# Nanobody Design Against a DUF4907 Domain-Containing Protein from *Fusobacterium*

Target sequence: MKKILGILTLGAILLGCNNQKVKEYQGVYTYGHEVRIFQDTKSNQGYWLYSDDDTLESLNRKLREEIETKGAVYPEVKLIIKGIDEGKATNGLAEPNDRKMKVIEYRIIDK

Starting nanobody, numbered sequentially rather than by an antibody scheme: QVQLVESGGGSVQAGGSLRLSCAASGTTSSINTLGWFRQAPGKEREGVAALLRGFGLTYYADSVKGRFTVSLDNAKNTVYLQMNSLKPEDTALYYCAAARRFIPRLLEPSEVDYWGQGTQVTVSA

Folding the sequences together gives this model.
């Protein structure tokens, strides 16, 4: 019994070493042609946002409509995001800097 | 808490080149948009170029596209404006500008958090 639990504990430690934690972030998302930048209000850190599903794209469609119908240029929206900071180093050699955040959920903050 | 100091201005004949530098000091990690403005005598200050820190995105006024290049050396906290194929109408006082926000276009003066003192560029015919 205890020997089997020890093996399982070791496997869990290996899975816990990576950047897969979902956290909550608050900031401003700027959307437009070749722009998907979220600026965290607390840290000032910028992230390129994406999602594995339609979650972020649903927001992008709303903002694209503002561009097309209201003439907005790089609309901004305040968000609360549940997301994963994939702060894997791109070694600073890539341009643009690819610090990314995977969006799990978002909520638009009213004024 | 951020100081911007421009250098590299001067006089040049039309068709020539100059490279402006803007050294940033202080709490430079708070800066996310860097850019250049210019002001010719009797005219309003206008945005010339902008760069988003960390993402390599750049933006230019139509009048300078293809001739001017903005770049950033993060290790030196220095932004550059390479100006090629200079014309007399490029004559102006050039200002370095910085904003804390990511602004993916030319900055407006009201969006600038920190200004340099300016460096003169004079282009003779």

All structures and binding outcomes here are computed predictions, not measurements.

## CDR3 and the neighbouring contacts

The first trial combined Tyr59Leu in the nanobody's CDR2 with Pro104Val in CDR3. The variant was predicted to bind far more weakly than the starting design, and it could not be placed reliably on the target. Pro104 had rested against the target's Thr30, Val35 and Tyr74, while Tyr59 only grazed the latter two. Losing proline's rigid ring may have loosened CDR3, but either replacement could have been responsible, and neither was kept.

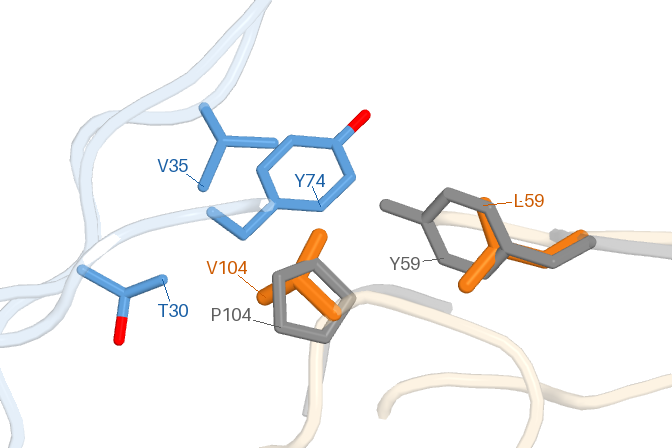
Pro104Val and Tyr59Leu near target Thr30, Val35 and Tyr74, with old side chains gray, new ones orange and target residues blue. The close-ups each come from a single predicted structure, whose polar contacts are dashed; the description keeps to bonds found in a majority of the models.

Arg101Lys and Leu107Thr, both in CDR3, came next. Together they were predicted to bind better and became the running best. Lysine retained the positive charge and the salt bridge that arginine had made with the target's Glu76. Neither residue at position 107 made lasting contact with the target, so the contacts did not explain the gain.

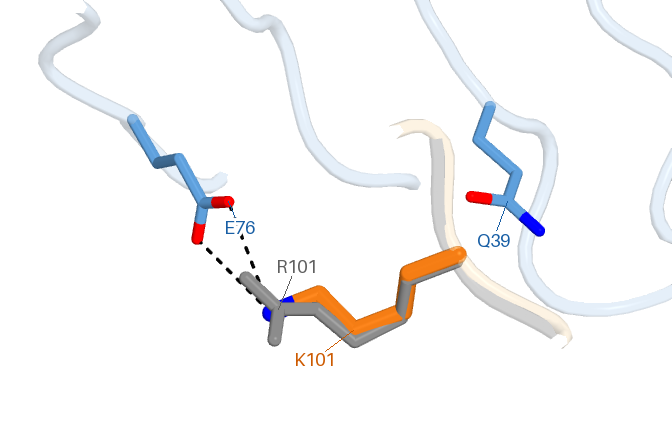
Arg101Lys with target Gln39 and Glu76.

With Ser30Ala in CDR1 and Arg105Phe in CDR3, predicted binding was essentially unchanged, and the running best stood. The nanobody's residue 30 hydrogen-bonded to the target's Asn44 through its backbone, which alanine could do as well as serine. Phenylalanine gave up Arg105's contact with target Tyr74, suggesting that this contact contributed little.

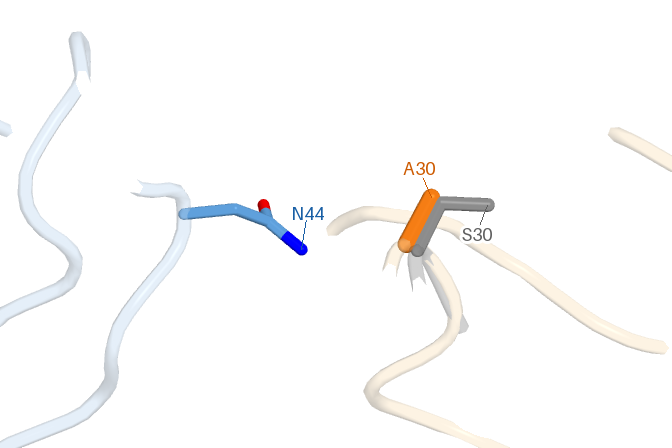
Ser30Ala beside target Asn44.

The following trial made the single CDR3 replacement Phe102Val. It was predicted to bind much worse and was discarded. Phe102 had lain across the target's Ile37, Gln39 and Gly46, with a backbone hydrogen bond to Gln39. Valine still touched Ile37 and Gln39 and picked up target Thr30, but lost Gly46 and the hydrogen bond. The nanobody's Asn32 also lost its bond to the backbone of target Asn44. Glycine leaves a strand's surface open for a flat ring to cover, and valine was probably too short to do that job.

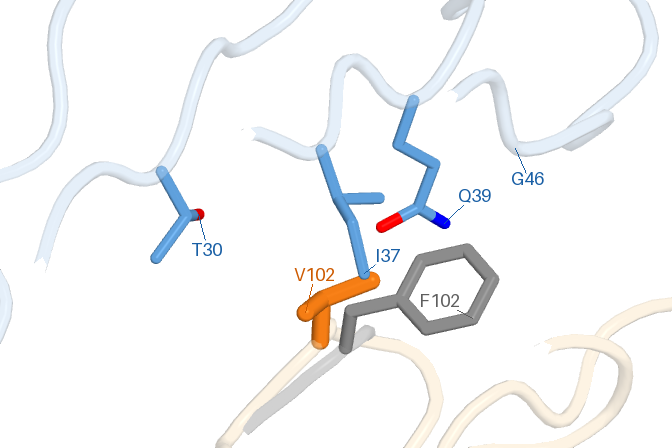
Phe102Val among target Thr30, Ile37, Gln39 and Gly46.

## CDR2 and the surface around Trp48

In CDR2, Phe55Val was predicted to bind far more weakly than the running best and was dropped. Phe55 had spanned the target's Ile37, Gly46, Tyr47 and Trp48 and reached the loop residue Asp98. With valine, the model gave no dependable complex. A small branched side chain, though hydrophobic, presumably could not cover so broad a patch.

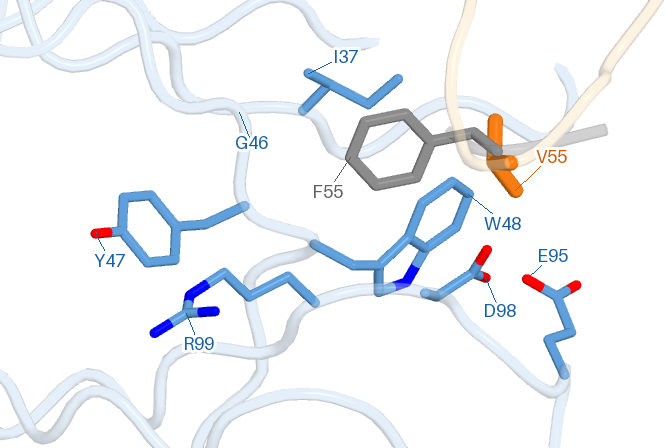
Phe55Val laid onto the earlier design's pose, near target Ile37, Gly46, Tyr47, Trp48 and Asp98.

Two positions along, Leu57Ile was predicted to bind more tightly and became the running best. Leucine had touched the target's Trp48, and isoleucine kept that contact while adding target Val35. The two side chains are equal in size but branch at different carbons, so the gain probably reflected a better shape for this hydrophobic surface.

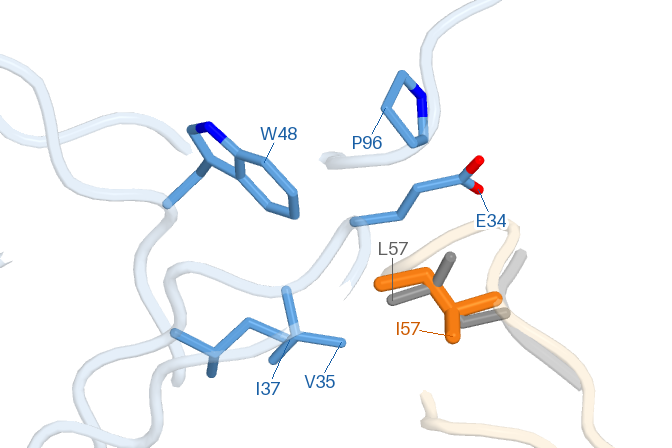
Leu57Ile near target Val35, Ile37 and Trp48.

At the same position, Ile57Pro was predicted to bind much worse, so isoleucine stayed. No trustworthy binding mode emerged to replace the one in which Ile57 met target Val35 and Trp48. Proline has a shorter reach, restricts the backbone and lacks an amide hydrogen, any of which could have disturbed the loop carrying Phe55.

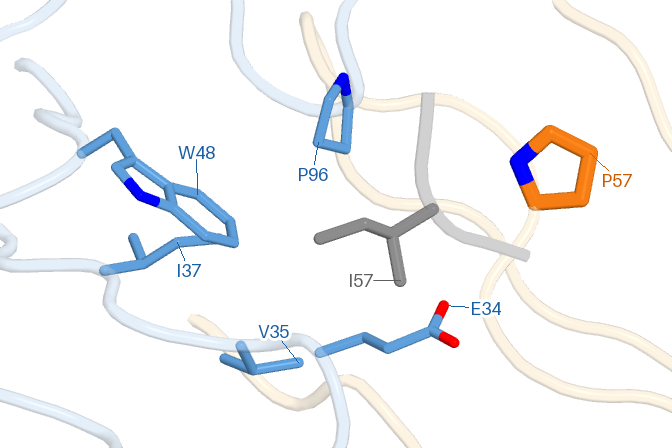
Ile57Pro laid onto the earlier design's pose, near target Val35, Ile37 and Trp48.

Phe55Val was then paired with Arg100Gln in CDR3. Predicted binding fell sharply, the nanobody's placement became uncertain, and the pair was set aside. Arg100 had bonded to the target's Gln39 through its backbone, something glutamine could in principle also do. Since Phe55Val alone had already caused a large predicted loss, the trial revealed little about position 100.

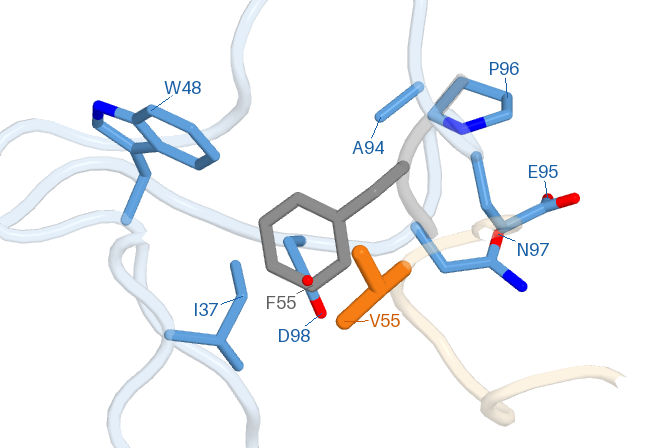
Phe55Val near target Ile37, Trp48 and the stretch from Ala94 to Asp98.

## CDR1 and the aromatic side chains

The next trial introduced Ser30Gln and Ile31Thr in CDR1. This design was predicted to bind better and took over as the running best. Gln30 only brushed the target's Asn44, where Ser30 had made a backbone hydrogen bond, and Thr31 gave up isoleucine's faint contact with that residue. The nanobody's Ile57 also lost touch with target Val35. These losses did not explain the improvement, and neither replacement could be credited alone. In the new design, the backbone of the nanobody's Ser29 bonded to Asn44.

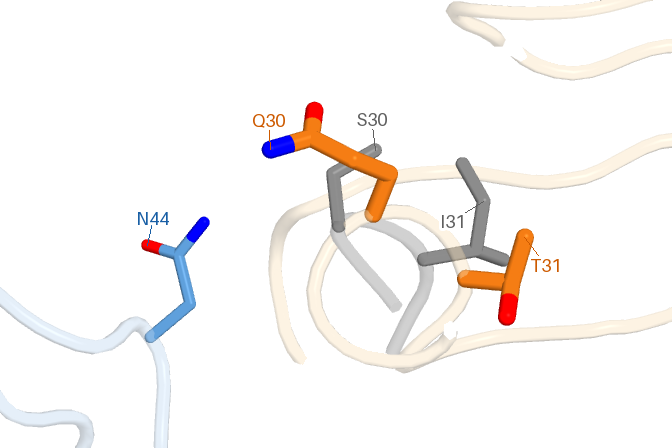
Ser30Gln and Ile31Thr beside target Asn44.

Back in CDR2, Phe55Trp was predicted to bind far worse and was not retained. Tryptophan touched the same target residues as phenylalanine and added Asn97, while the nanobody's Ile57 regained target Val35. However, Ser29 in CDR1 lost its hydrogen bond to target Asn44. The larger ring may have shifted the nanobody's seating. A wider set of contacts did not mean tighter predicted binding.

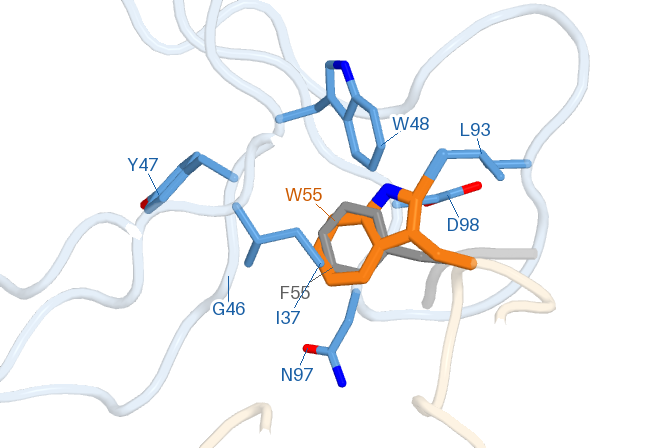
Phe55Trp among target Ile37, Gly46, Tyr47, Trp48, Asn97 and Asp98.

The CDR3 pair Phe102Tyr and Arg105Gly was predicted to bind about as well as the running best, which remained in place. Tyrosine preserved the contacts with target Ile37, Gln39 and Gly46, along with the backbone bond to Gln39. This supported the idea that position 102 needed a flat ring and had room for a hydroxyl. Glycine removed the contact between Arg105 and target Tyr74, again with no apparent cost.

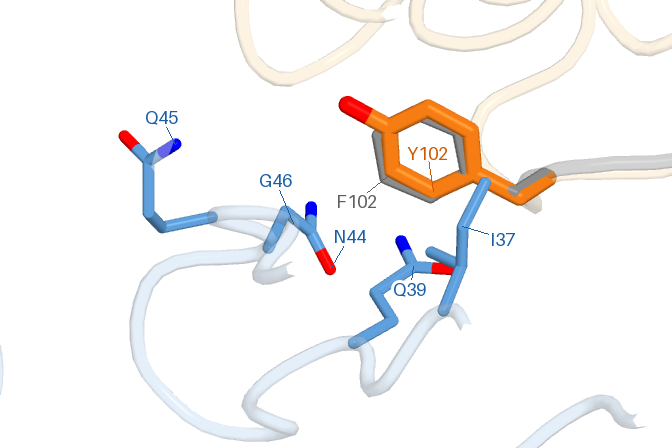
Phe102Tyr near target Ile37, Gln39 and Gly46.

## Around the target's Asp98 and Asn44

Phe55His and Ile57Val were tried together in CDR2. The variant was predicted to bind much more weakly and was discarded. Its position on the target could not be established. Histidine offered a smaller, more polar ring to the patch Phe55 had covered, while valine shortened the side chain that met target Trp48. Both plausibly reduced hydrophobic contact, though their effects could not be separated.

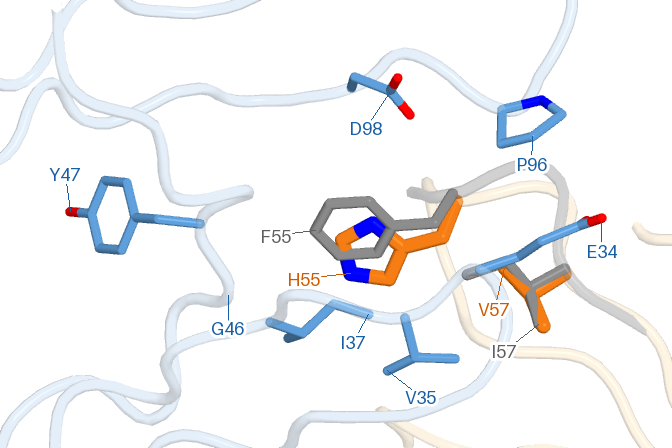
Phe55His and Ile57Val laid onto the earlier design's pose, near target Val35, Ile37, Gly46, Tyr47 and Asp98.

Another CDR2 trial joined Gly54Asn to Phe55Val. Predicted binding was far worse, no credible complex was obtained, and the running best stood. Gly54 had formed a hydrogen bond with the target's Asp98, backbone to backbone. Adding a side chain might have hindered that close approach, but the valine at position 55 was enough to account for the result.

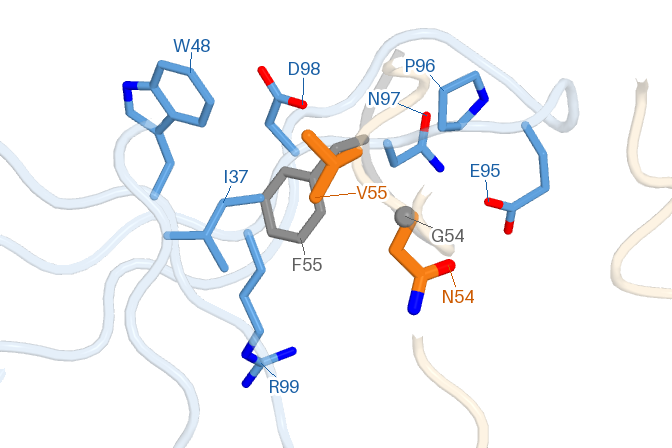
Gly54Asn and Phe55Val laid onto the earlier design's pose, near target Ile37, Trp48, Asn97 and Asp98.

Gln30Asp in CDR1 was combined with Gly54Arg in CDR2. This pair was predicted to bind much more weakly and was not carried forward. The model could not settle on a bound arrangement. Gln30 had only skimmed target Asn44, so the likelier cause was bulky arginine at the point where Gly54 met the backbone of target Asp98. An effect of aspartate's negative charge could not be excluded.

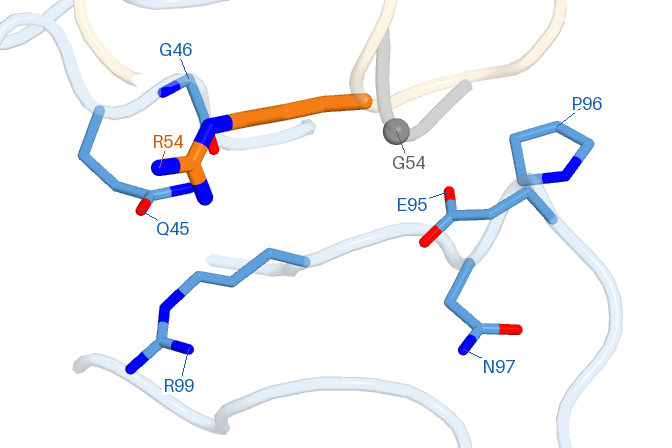
Gly54Arg laid onto the earlier design's pose, near target Gln45, Gly46, Glu95, Pro96, Asn97 and Arg99.

A variant carrying Ser29Asp in CDR1 and Phe102Lys in CDR3 was predicted to bind far worse and was dropped. It, too, lacked a reliable placement. Lysine put a flexible, charged chain where a ring had covered target Ile37 and Gly46, probably a poor match for that surface. Aspartate could also have disturbed the backbone bond between Ser29 and target Asn44.

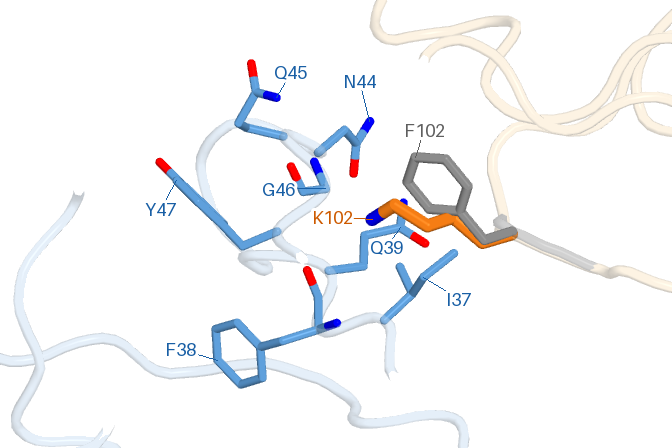
Phe102Lys laid onto the earlier design's pose, near target Ile37, Gln39 and Gly46.

Ser29Asn was also tried with Phe55Met. The outcome was much weaker predicted binding, leaving the running best unchanged. Without a dependable complex, the fate of Ser29's bond to target Asn44 was unknown. Methionine is hydrophobic but lacks phenylalanine's rigid, flat face. Its poor fit would agree with the other results at position 55, although the trial did not isolate it.

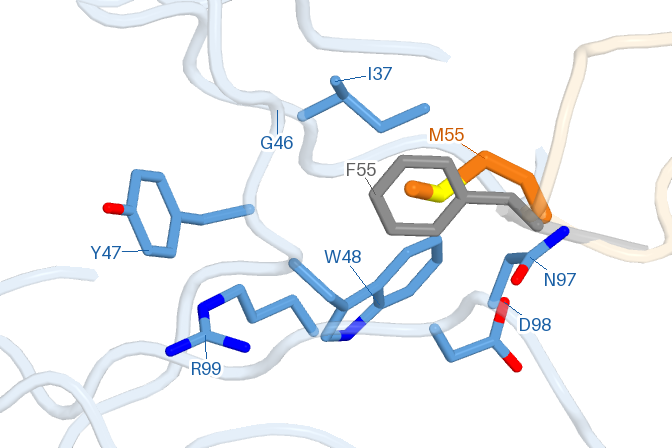
Phe55Met among target Ile37, Gly46, Tyr47, Trp48 and Asp98.

## What the target wants from a binder

The best design overall carried Ser30Gln, Ile31Thr, Leu57Ile, Arg101Lys and Leu107Thr. It was predicted to bind far more tightly than the starting nanobody, and its interface was modelled with confidence.

Final sequence: QVQLVESGGGSVQAGGSLRLSCAASGTTSQTNTLGWFRQAPGKEREGVAALLRGFGITYYADSVKGRFTVSLDNAKNTVYLQMNSLKPEDTALYYCAAARKFIPRLTEPSEVDYWGQGTQVTVSA

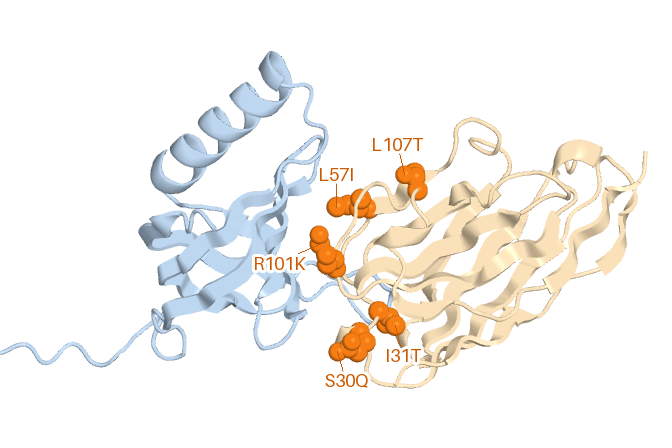
The whole final complex, with the target pale blue, the nanobody pale orange and the side chains that differ from the start shown as orange spheres.

The predictions favored two aromatic rings over the target's strands around Ile37 and Gly46. At nanobody position 55 they favored phenylalanine, with both smaller valine and larger tryptophan faring much worse. At position 102, phenylalanine or tyrosine served. Isoleucine was preferred to leucine at position 57, against target Trp48.

Around these hydrophobic contacts, the favored design kept a positive charge at position 101 opposite target Glu76, and Pro104 against target Thr30, Val35 and Tyr74. Hydrogen bonds involving backbone atoms linked the nanobody's Ser29 and Asn32 to target Asn44, Gly54 to Asp98, and Arg100 and Phe102 to Gln39. Position 105 appeared tolerant of very different side chains.

The predictions argued most clearly against resizing the side chain at position 55, removing the ring at 102, or placing proline at 57. They also favored leaving Ser29, Gly54, Tyr59 and Pro104 alone, though less conclusively, since each was changed only alongside another residue.